Reshaping a minibinder against a bacterial HTH-type transcriptional regulator

The surface that the binder covered on this bacterial helix-turn-helix (HTH) transcriptional regulator was mostly helical. It combined a long stretch of hydrophobic side chains, bordered by charged ones, with a smaller patch from earlier in the chain where glycines left the backbone accessible.

The target sequence was: MSNSSRRAAAARLLKSAALFAALGDGTRLEIVAKLADGSQQSITQLTAGADVTRQAITKHLHVLETAGIVQSTKRGRETLFALQPRSLEEAQRALAAIAVQWDAALGRLKTFVEE

The starting minibinder, 72 residues long, was: NKKKKMSKKKKEELSEQIDELMEMQAYLKELIGELVETKDPKERKELIKEIAELFKEMQKKLAEVLEEIAKA

Folding the sequences together gives this model.
């Protein structure tokens, strides 16, 4: 691997770590699912049918926006949220990496219990 | 030198619950693989929803397992 290839791999790993933190929450994944059809939605629309408060949805959206998964656009006094372009591919890679972490954690837990 | 004593029956119960988590994890990986291959927006939305629901259930079950270990 060249130094350029190693730098590119490290940059992807760092971005994946932020995506891990953002997507390691079931409620945040539900927000992503609501936005997966390409729609733009307000906090009110994203809160509809959720089992958490509007304030919790707002906090989750901030985490997702900071991680680069969603973007916001102001439309008058209203803020609309959508997935960033290519966010779905990035989310897929992050989910795969989370799955690897779960594999490792469950393996360690199984060994602990059986020893 | 064990710091906590667990009965053989308790170990077997916990091991079974961890096996269930491993099966859920295997299914989660399967859904993620389908998501990678799926281009239809409606199918992608439903897969992400299913993944989110599974992930929530796995987190809940893991928390239960960890709590039972702490009690032992």
């Amino acid at each position: 691997m060249s130094n350029s290839s190693r730098r590119a791999a490290a940059a992807r790993l760092l971005k994946s770590a932020a995506l891990f933190a953002a997507l390691g929450d079931g409620t945040r994944l539900e927000i992503v699912a609501k936005l997966a059809d390409g729609s733009q939605q307000s906090i009110t629309q994203l809160t509809a049918g959720a089992d958490v408060t509007r304030q919790a949805i707002t906090k989750h959206l901030h985490v997702l926006e900071t991680a680069g998964i969603v973007q916001s656009t102001k439309r008058g006094r209203e803020t609309l949220f959508a997935l960033q372009p290519r966010s779905l591919e990035e989310a897929q890679r992050a989910l795969a990496a989370i799955a690897v972490q779960w594999d490792a954690a469950l393996g360690r837990l199984k060994t602990f219990v059986e020893e | 030198n064990k710091k906590k004593k667990m009965s053989k029956k308790k170990k077997e119960e916990l091991s079974e619950q961890i096996d269930e988590l491993m099966e859920m994890q295997a299914y989660l990986k399967e859904l993620i693989g389908e998501l990678v291959e799926t281009k239809d927006p409606k199918e992608r939305k439903e897969l992400i929803k299913e993944i989110a629901e599974l992930f929530k259930e796995m987190q809940k079950k893991l928390a239960e397992v960890l709590e039972e270990i702490a009690k032992a």

The binder's first helix ran along the target from Glu115 to Gln92, forming salt bridges with target Lys110 and Asp103. Its second helix covered the patch around target Gly24 and Leu29, then continued past target Trp102 to Val113. All structures and outcomes here were computed, with a prediction rather than an assay deciding each ranking. Every round started from the best design so far and was compared with it.

Round 1 combined p.Leu21His and p.Lys29Gly in the first helix, and the variant ranked lower. Binder Leu21 had rested against target Leu106, while binder Lys29 had formed the salt bridge with target Asp103. The variant could not be placed reliably, so its contacts were unknown. A more polar side chain at 21, the lost charge at 29 or glycine's tendency to loosen helices could each have contributed. The starting design was retained.

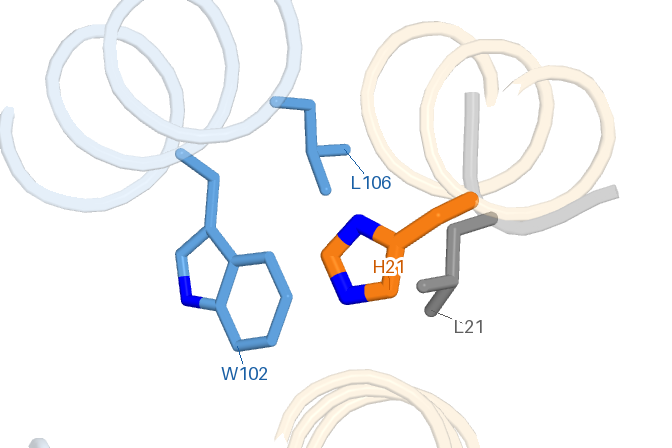
The p.Leu21His variant is laid onto the earlier pose near target Trp102 and Leu106, with the old side chain gray, the new one orange and target residues blue. The close-ups each come from a single predicted structure, whose polar contacts are dashed; the text follows the consensus of the predictions, so the two can differ.

With p.Lys2Asn and p.Gln25Asn in round 2, predicted binding improved, and both were carried forward. Binder position 2 had no lasting target contact in either form. In the middle of the first helix, Gln25 had hydrogen-bonded to the backbone of target Ala99 and leaned on target Trp102 and Leu106. The shorter Asn25 gave up that packing in this model, but kept the backbone bond and added one to target Asp103. A better-placed amide was the likelier explanation, although it was not tested alone.

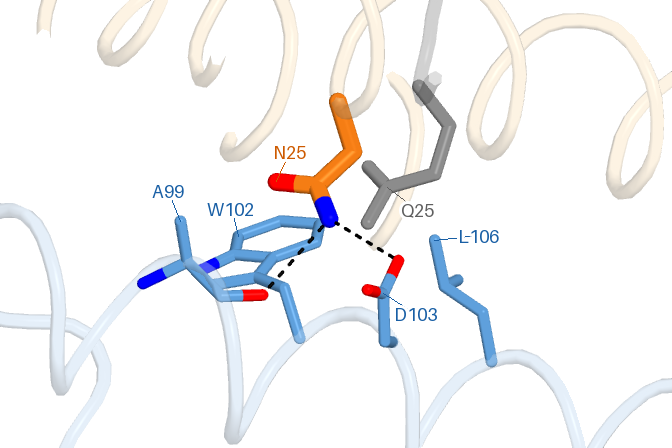
The p.Gln25Asn substitution is shown with target Ala99, Trp102, Asp103 and Leu106.

Round 3 introduced p.Lys5Tyr and p.Ile32Tyr, ranked far worse and was discarded. Binder position 5 stayed outside the interface. Late in the first helix, Ile32 had sat against target Leu95 and Ala96. Tyrosine kept those contacts, reached target Ala99 and hydrogen-bonded to the backbone of Leu95. These added contacts did not explain the drop, though the large ring may have fitted poorly between closely spaced helices.

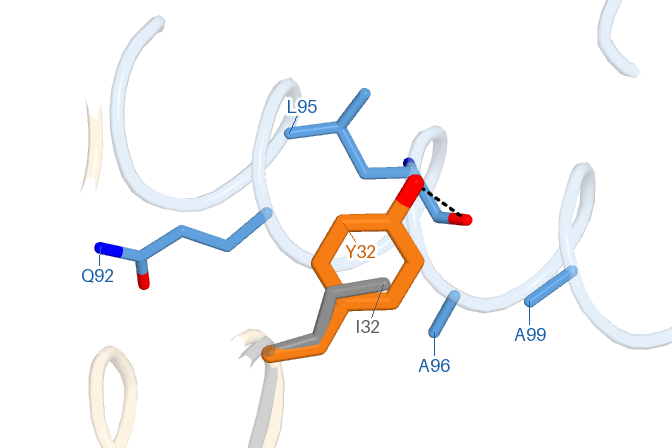
The p.Ile32Tyr substitution is shown with target Gln92, Leu95, Ala96 and Ala99.

In round 4, p.Phe55Trp and p.Val65Ile in the second helix reduced predicted binding, and neither was kept. Binder Phe55 had spanned target Gly24, Asp25, Leu29, Ile98 and Trp102. Tryptophan retained Ile98 and Trp102 but exchanged the rest for target Phe20, and the salt bridge from binder Lys45 to target Asp37 disappeared. Either residue at binder position 65 only grazed target Leu109. The larger ring may therefore have displaced the helix from the glycine patch.

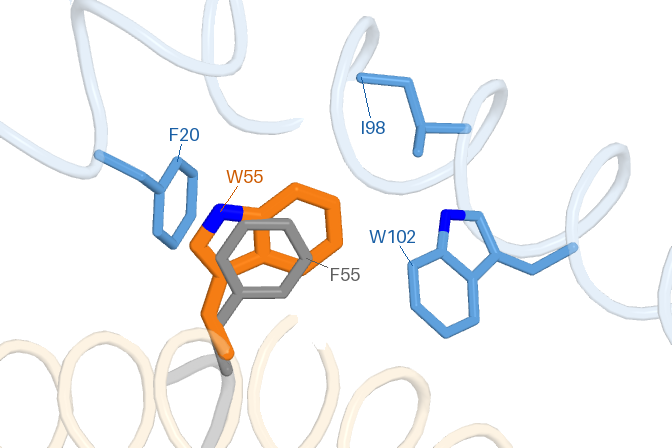
The p.Phe55Trp substitution is shown with target Phe20, Ile98 and Trp102, with the old binder laid onto the new pose.

Round 5, with p.Lys3Arg and p.Asp19Glu, left predicted binding essentially unchanged and was not carried forward. Binder position 3 did not engage the target. On the first helix, Glu19 preserved aspartate's salt bridge with target Lys110 and added packing against it, but also brought its negative charge near target Glu114. The gain and the repulsion may have cancelled.

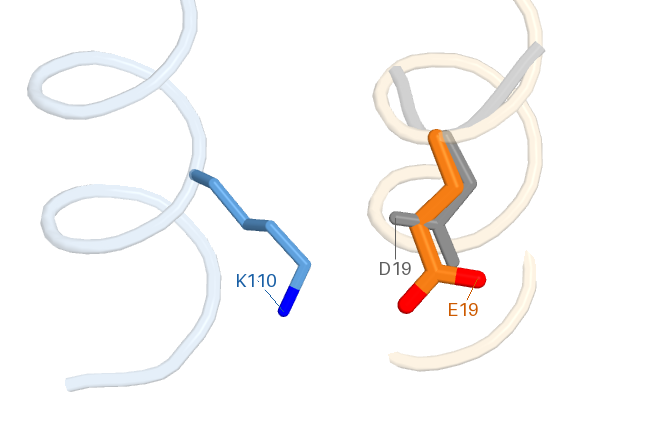
The p.Asp19Glu substitution is shown beside target Lys110.

On its own in round 6, p.Lys5Asn ranked about the same, so lysine stayed. Neither side chain made a persistent target contact from this spot near the binder's amino terminus, consistent with the lack of effect.

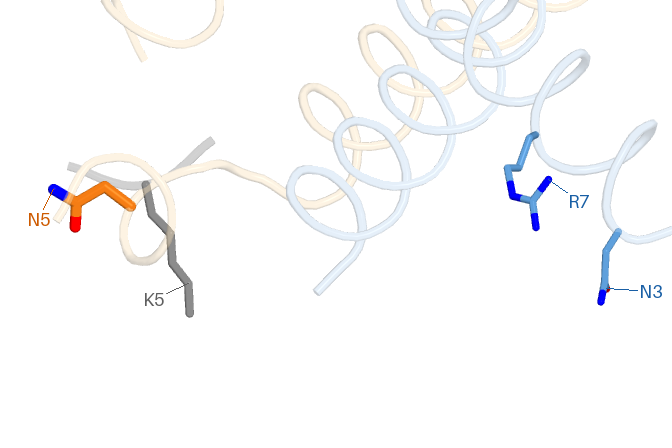
The p.Lys5Asn substitution is shown with target Asn3 and Arg7.

Round 7 paired p.Met22Gln with p.Leu62Tyr, and the ranking hardly moved. In the first helix, Met22 had touched target Leu106 and Lys110, whereas glutamine touched only Leu106. In the second, Tyr62 kept leucine's contact with target Trp102 and extended to Leu106 and Leu109. Broader aromatic packing may have offset the loss of methionine, or both changes may have been neutral. Neither was adopted.

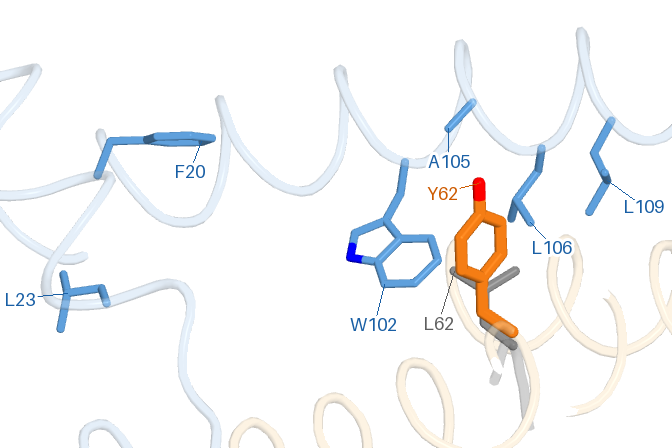
The p.Leu62Tyr substitution is shown among target residues including Trp102, Leu106 and Leu109.

Round 8 brought p.Leu28Phe and p.Phe55Met, which ranked higher and gave a new best design so far. In the first helix, Leu28 had scarcely reached target Ala99, and phenylalanine settled against it. Binder Met55 lost the old ring's contact with target Trp102 but kept Gly24, Asp25, Leu29 and Ile98 and added Gly26. Plausibly, the new ring filled space over a small alanine while flexible methionine followed the contour of the glycine patch. Their separate shares remained unknown.

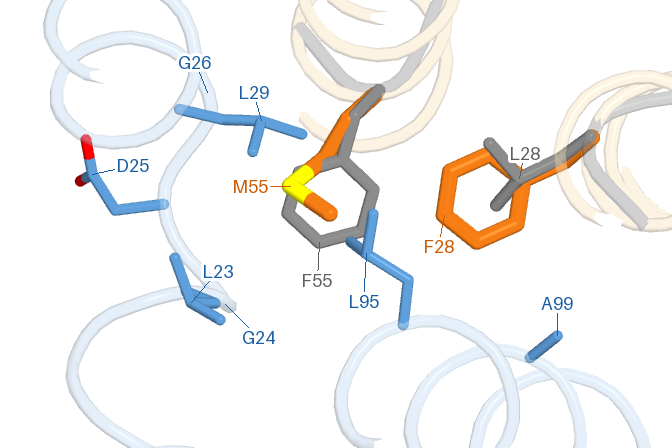
The p.Phe55Met and p.Leu28Phe substitutions are shown with target residues including Gly24, Asp25, Gly26, Leu29 and Ala99.

In round 9, p.Val36Gly improved predicted binding and was kept. Near the end of the first helix, Val36 had pressed against target Gln92, which glycine only brushed. Binder Ile32 now packed against Gln92 and took over a backbone hydrogen bond to it from binder Leu35. Removing the branched side chain apparently let the target's glutamine settle more favorably against the helix.

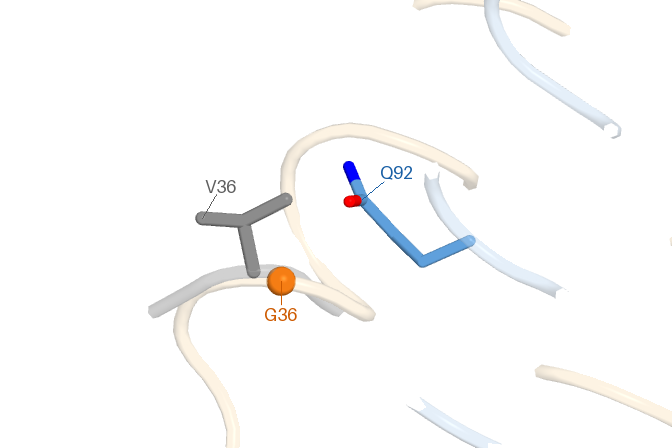
The p.Val36Gly substitution is shown beside target Gln92.

Round 10 tried p.Lys11Trp with the reversal p.Phe28Leu; the variant ranked lower and was set aside. Early in the first helix, Lys11 had hydrogen-bonded to the backbone of target Glu115. Tryptophan instead lay on target Val113, which binder Leu14 no longer reached. Binder Leu28 contacted target Phe20 in place of Ala99, and the salt bridge from binder Lys45 to target Asp37 was lost. The result fitted a useful role for Lys11, Phe28 or both.

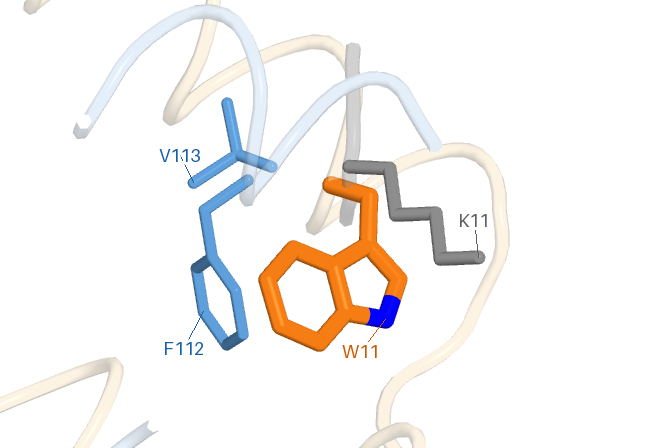
The p.Lys11Trp substitution is shown with target Phe112 and Val113, with the old binder laid onto the new pose.

With p.Arg44Trp and p.Leu62Ile in round 11, predicted binding was reduced, and both were dropped. Near the start of the second helix, Trp44 contacted target Leu88 as arginine had, but offered no positive charge near target Glu89. Binder Ile62 lost leucine's contact with target Trp102 and only skimmed Leu106, while binder Phe28 and Met55 gained contact with Trp102. Either the missing charge or isoleucine's different branching could have been responsible.

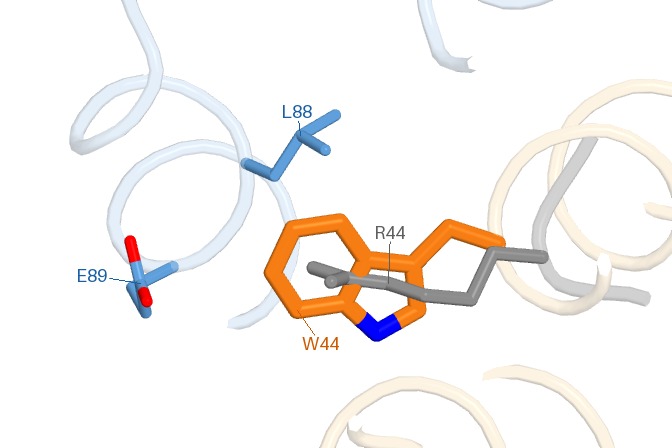
The p.Arg44Trp substitution is shown with target Leu88 and Glu89.

Round 12 tested p.Ile32Val alone, and it ranked about level with the best design so far. Valine preserved the backbone hydrogen bond to target Gln92 and the packing against Gln92, Leu95 and Ala96. Together with round 3, this suggested that a compact aliphatic side chain was sufficient here. Isoleucine stayed.

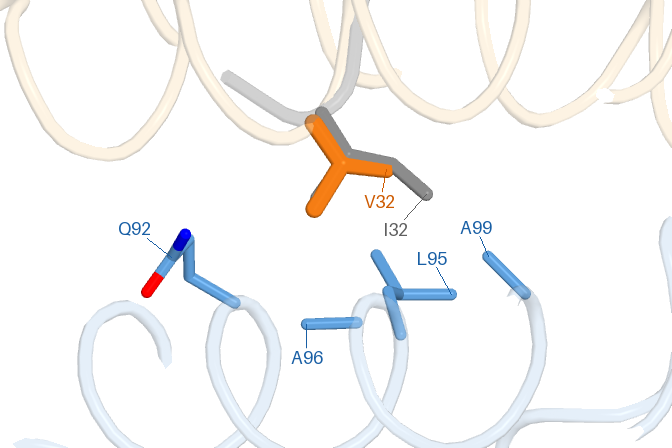
The p.Ile32Val substitution is shown with target Gln92, Leu95, Ala96 and Ala99.

In round 13, p.Leu14Lys and p.Ile51Leu ranked better, and both were adopted. On the first helix, Lys14 retained leucine's contact with target Val113, as lysine's long hydrocarbon stem allows. On the second, Ile51 had rested on target Leu95, whereas leucine made only light contact with Leu95 and Leu29. Elsewhere, binder Ile18 gained target Leu106 and binder Ile48 gained target Leu29, while binder Ile69 lost target Leu109. The substituted residues' own contacts did not explain the improvement, which may have come from a small resettling of the helices.

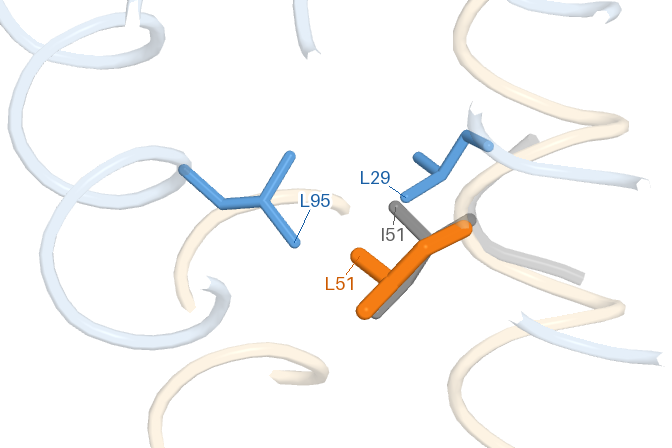
The p.Ile51Leu substitution is shown with target Leu29 and Leu95.

Round 14 combined p.Lys11His and p.Ser15Asn, which ranked worse and were not retained. Binder His11 hydrogen-bonded to the backbone of target Val113 instead of Glu115 and lay against Val113 and Glu114. Binder Ser15 had touched and hydrogen-bonded to target Glu114, but asparagine bonded to target Lys110. Binder Ile18 also lost target Leu106. The original polar pairings seemed to suit the end of the target chain better.

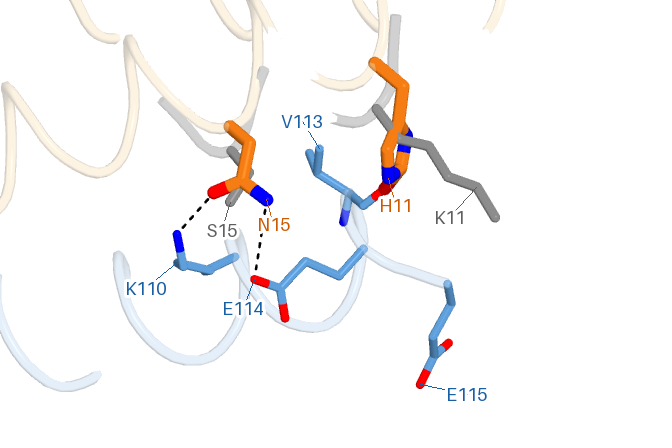
The p.Ser15Asn and p.Lys11His substitutions are shown with target Lys110, Val113, Glu114 and Glu115.

After p.Ile18Leu and p.Leu51Trp in round 15, the design ranked far lower and was discarded. In the first helix, Ile18 had nestled among target Leu106, Leu109, Lys110 and Val113, while binder Leu51 had lightly touched target Leu29 and Leu95. No trustworthy arrangement of the new complex emerged. Tryptophan may have crowded the interface, or leucine may have fitted isoleucine's site poorly, but the effects could not be separated.

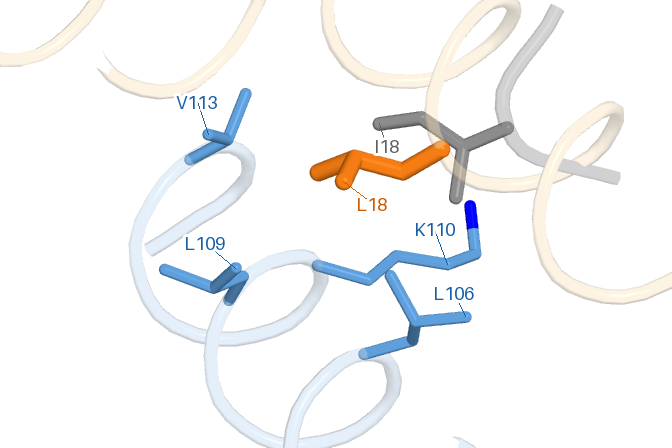
The p.Ile18Leu substitution is shown with target Leu106, Leu109, Lys110 and Val113.

Round 16 made the single substitution p.Val65Ser, which reduced predicted binding, so valine remained. Late in the second helix, Val65 had only grazed target Leu109, and serine had no stable target contact. Binder Ile18 lost target Val113, while binder Ile69 gained target Phe112. Valine may have supported the surrounding hydrophobic packing in a way that a small polar side chain could not.

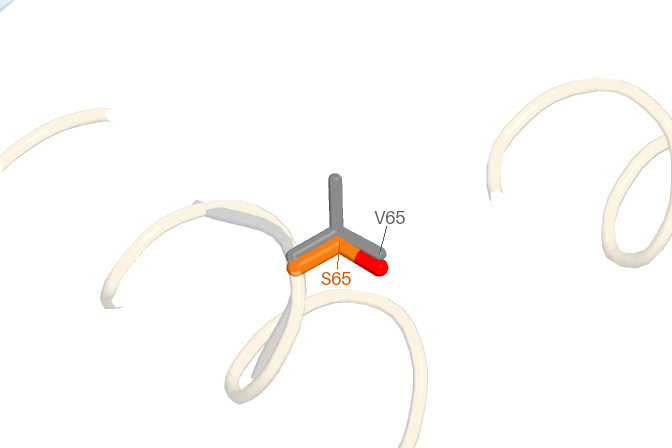
The p.Val65Ser substitution is shown with the old binder laid onto the new pose and no target residue close enough to draw.

In round 17, p.Gln59Leu ranked far worse and was rejected. From the middle of the second helix, Gln59 had hydrogen-bonded to the backbone of target Gly24 while lying against target Trp102. Leucine kept the tryptophan contact but could not form the bond, and binder Ile48 also lost target Leu29. Because this substitution came alone, it pointed strongly to the amide as an anchor on the target's exposed backbone.

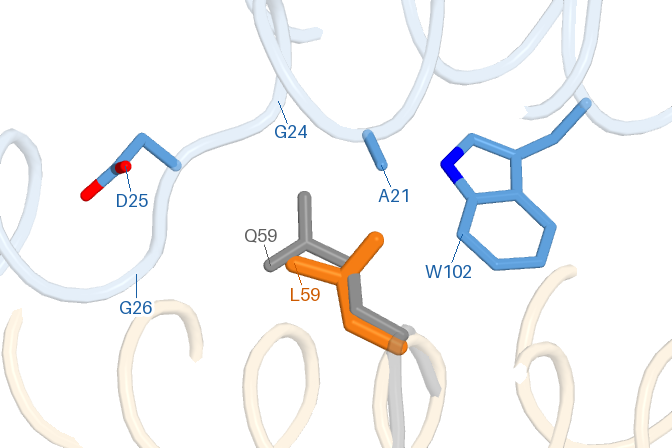
The p.Gln59Leu substitution is shown with target residues including Gly24 and Trp102, with the old binder laid onto the new pose.

The best design overall was the one from round 13, carrying p.Lys2Asn, p.Leu14Lys, p.Gln25Asn, p.Leu28Phe, p.Val36Gly, p.Ile51Leu and p.Phe55Met. It ranked far higher than the start, and its interface was predicted with confidence.

Its sequence was: NNKKKMSKKKKEEKSEQIDELMEMNAYFKELIGELGETKDPKERKELIKELAELMKEMQKKLAEVLEEIAKA

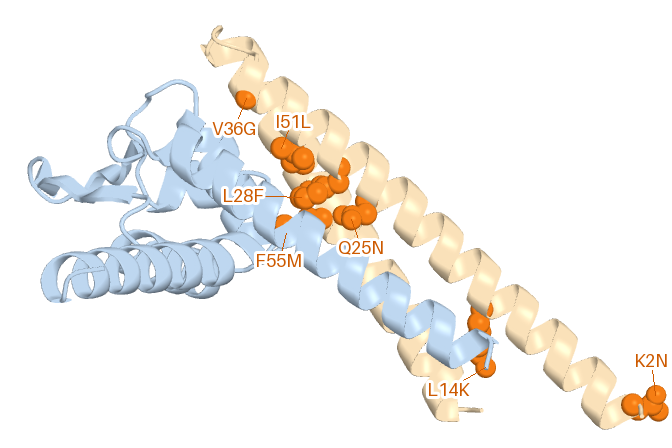
The whole final complex is shown with the target pale blue, the binder pale orange and the side chains that differ from the start as orange spheres.

For this target, the predictions favored a hydrophobic face of mostly medium-sized side chains. Binder Ile18, Leu21, Met22, Met58, Leu62, Leu66 and Ile69 covered the target from Trp102 to Val113, while binder Ile48, Ala52 and a flexible Met55 surrounded target Leu29. Along the first helix, the preferred pattern was phenylalanine at 28 over target Ala99, isoleucine or valine at 32, and glycine at 36 beside target Gln92.

The predictions also favored well-placed polar groups: binder Gln59 against the backbone of target Gly24, binder Asn25 between target Ala99 and Asp103, and binder Lys11 and Ser15 at the target's carboxyl end. Binder Asp19, Lys29, Arg44, Lys45 and Lys56 met opposite charges on target Lys110, Asp103, Glu89, Asp37 and Glu30, respectively. The clearest things to avoid were replacing the amide at binder position 59 with a hydrocarbon and putting a small polar residue at 65. Paired substitutions also argued, less certainly, against bulky rings at 32 and 51, tryptophan at 55, and giving up the positive side chains at 11, 29 and 44.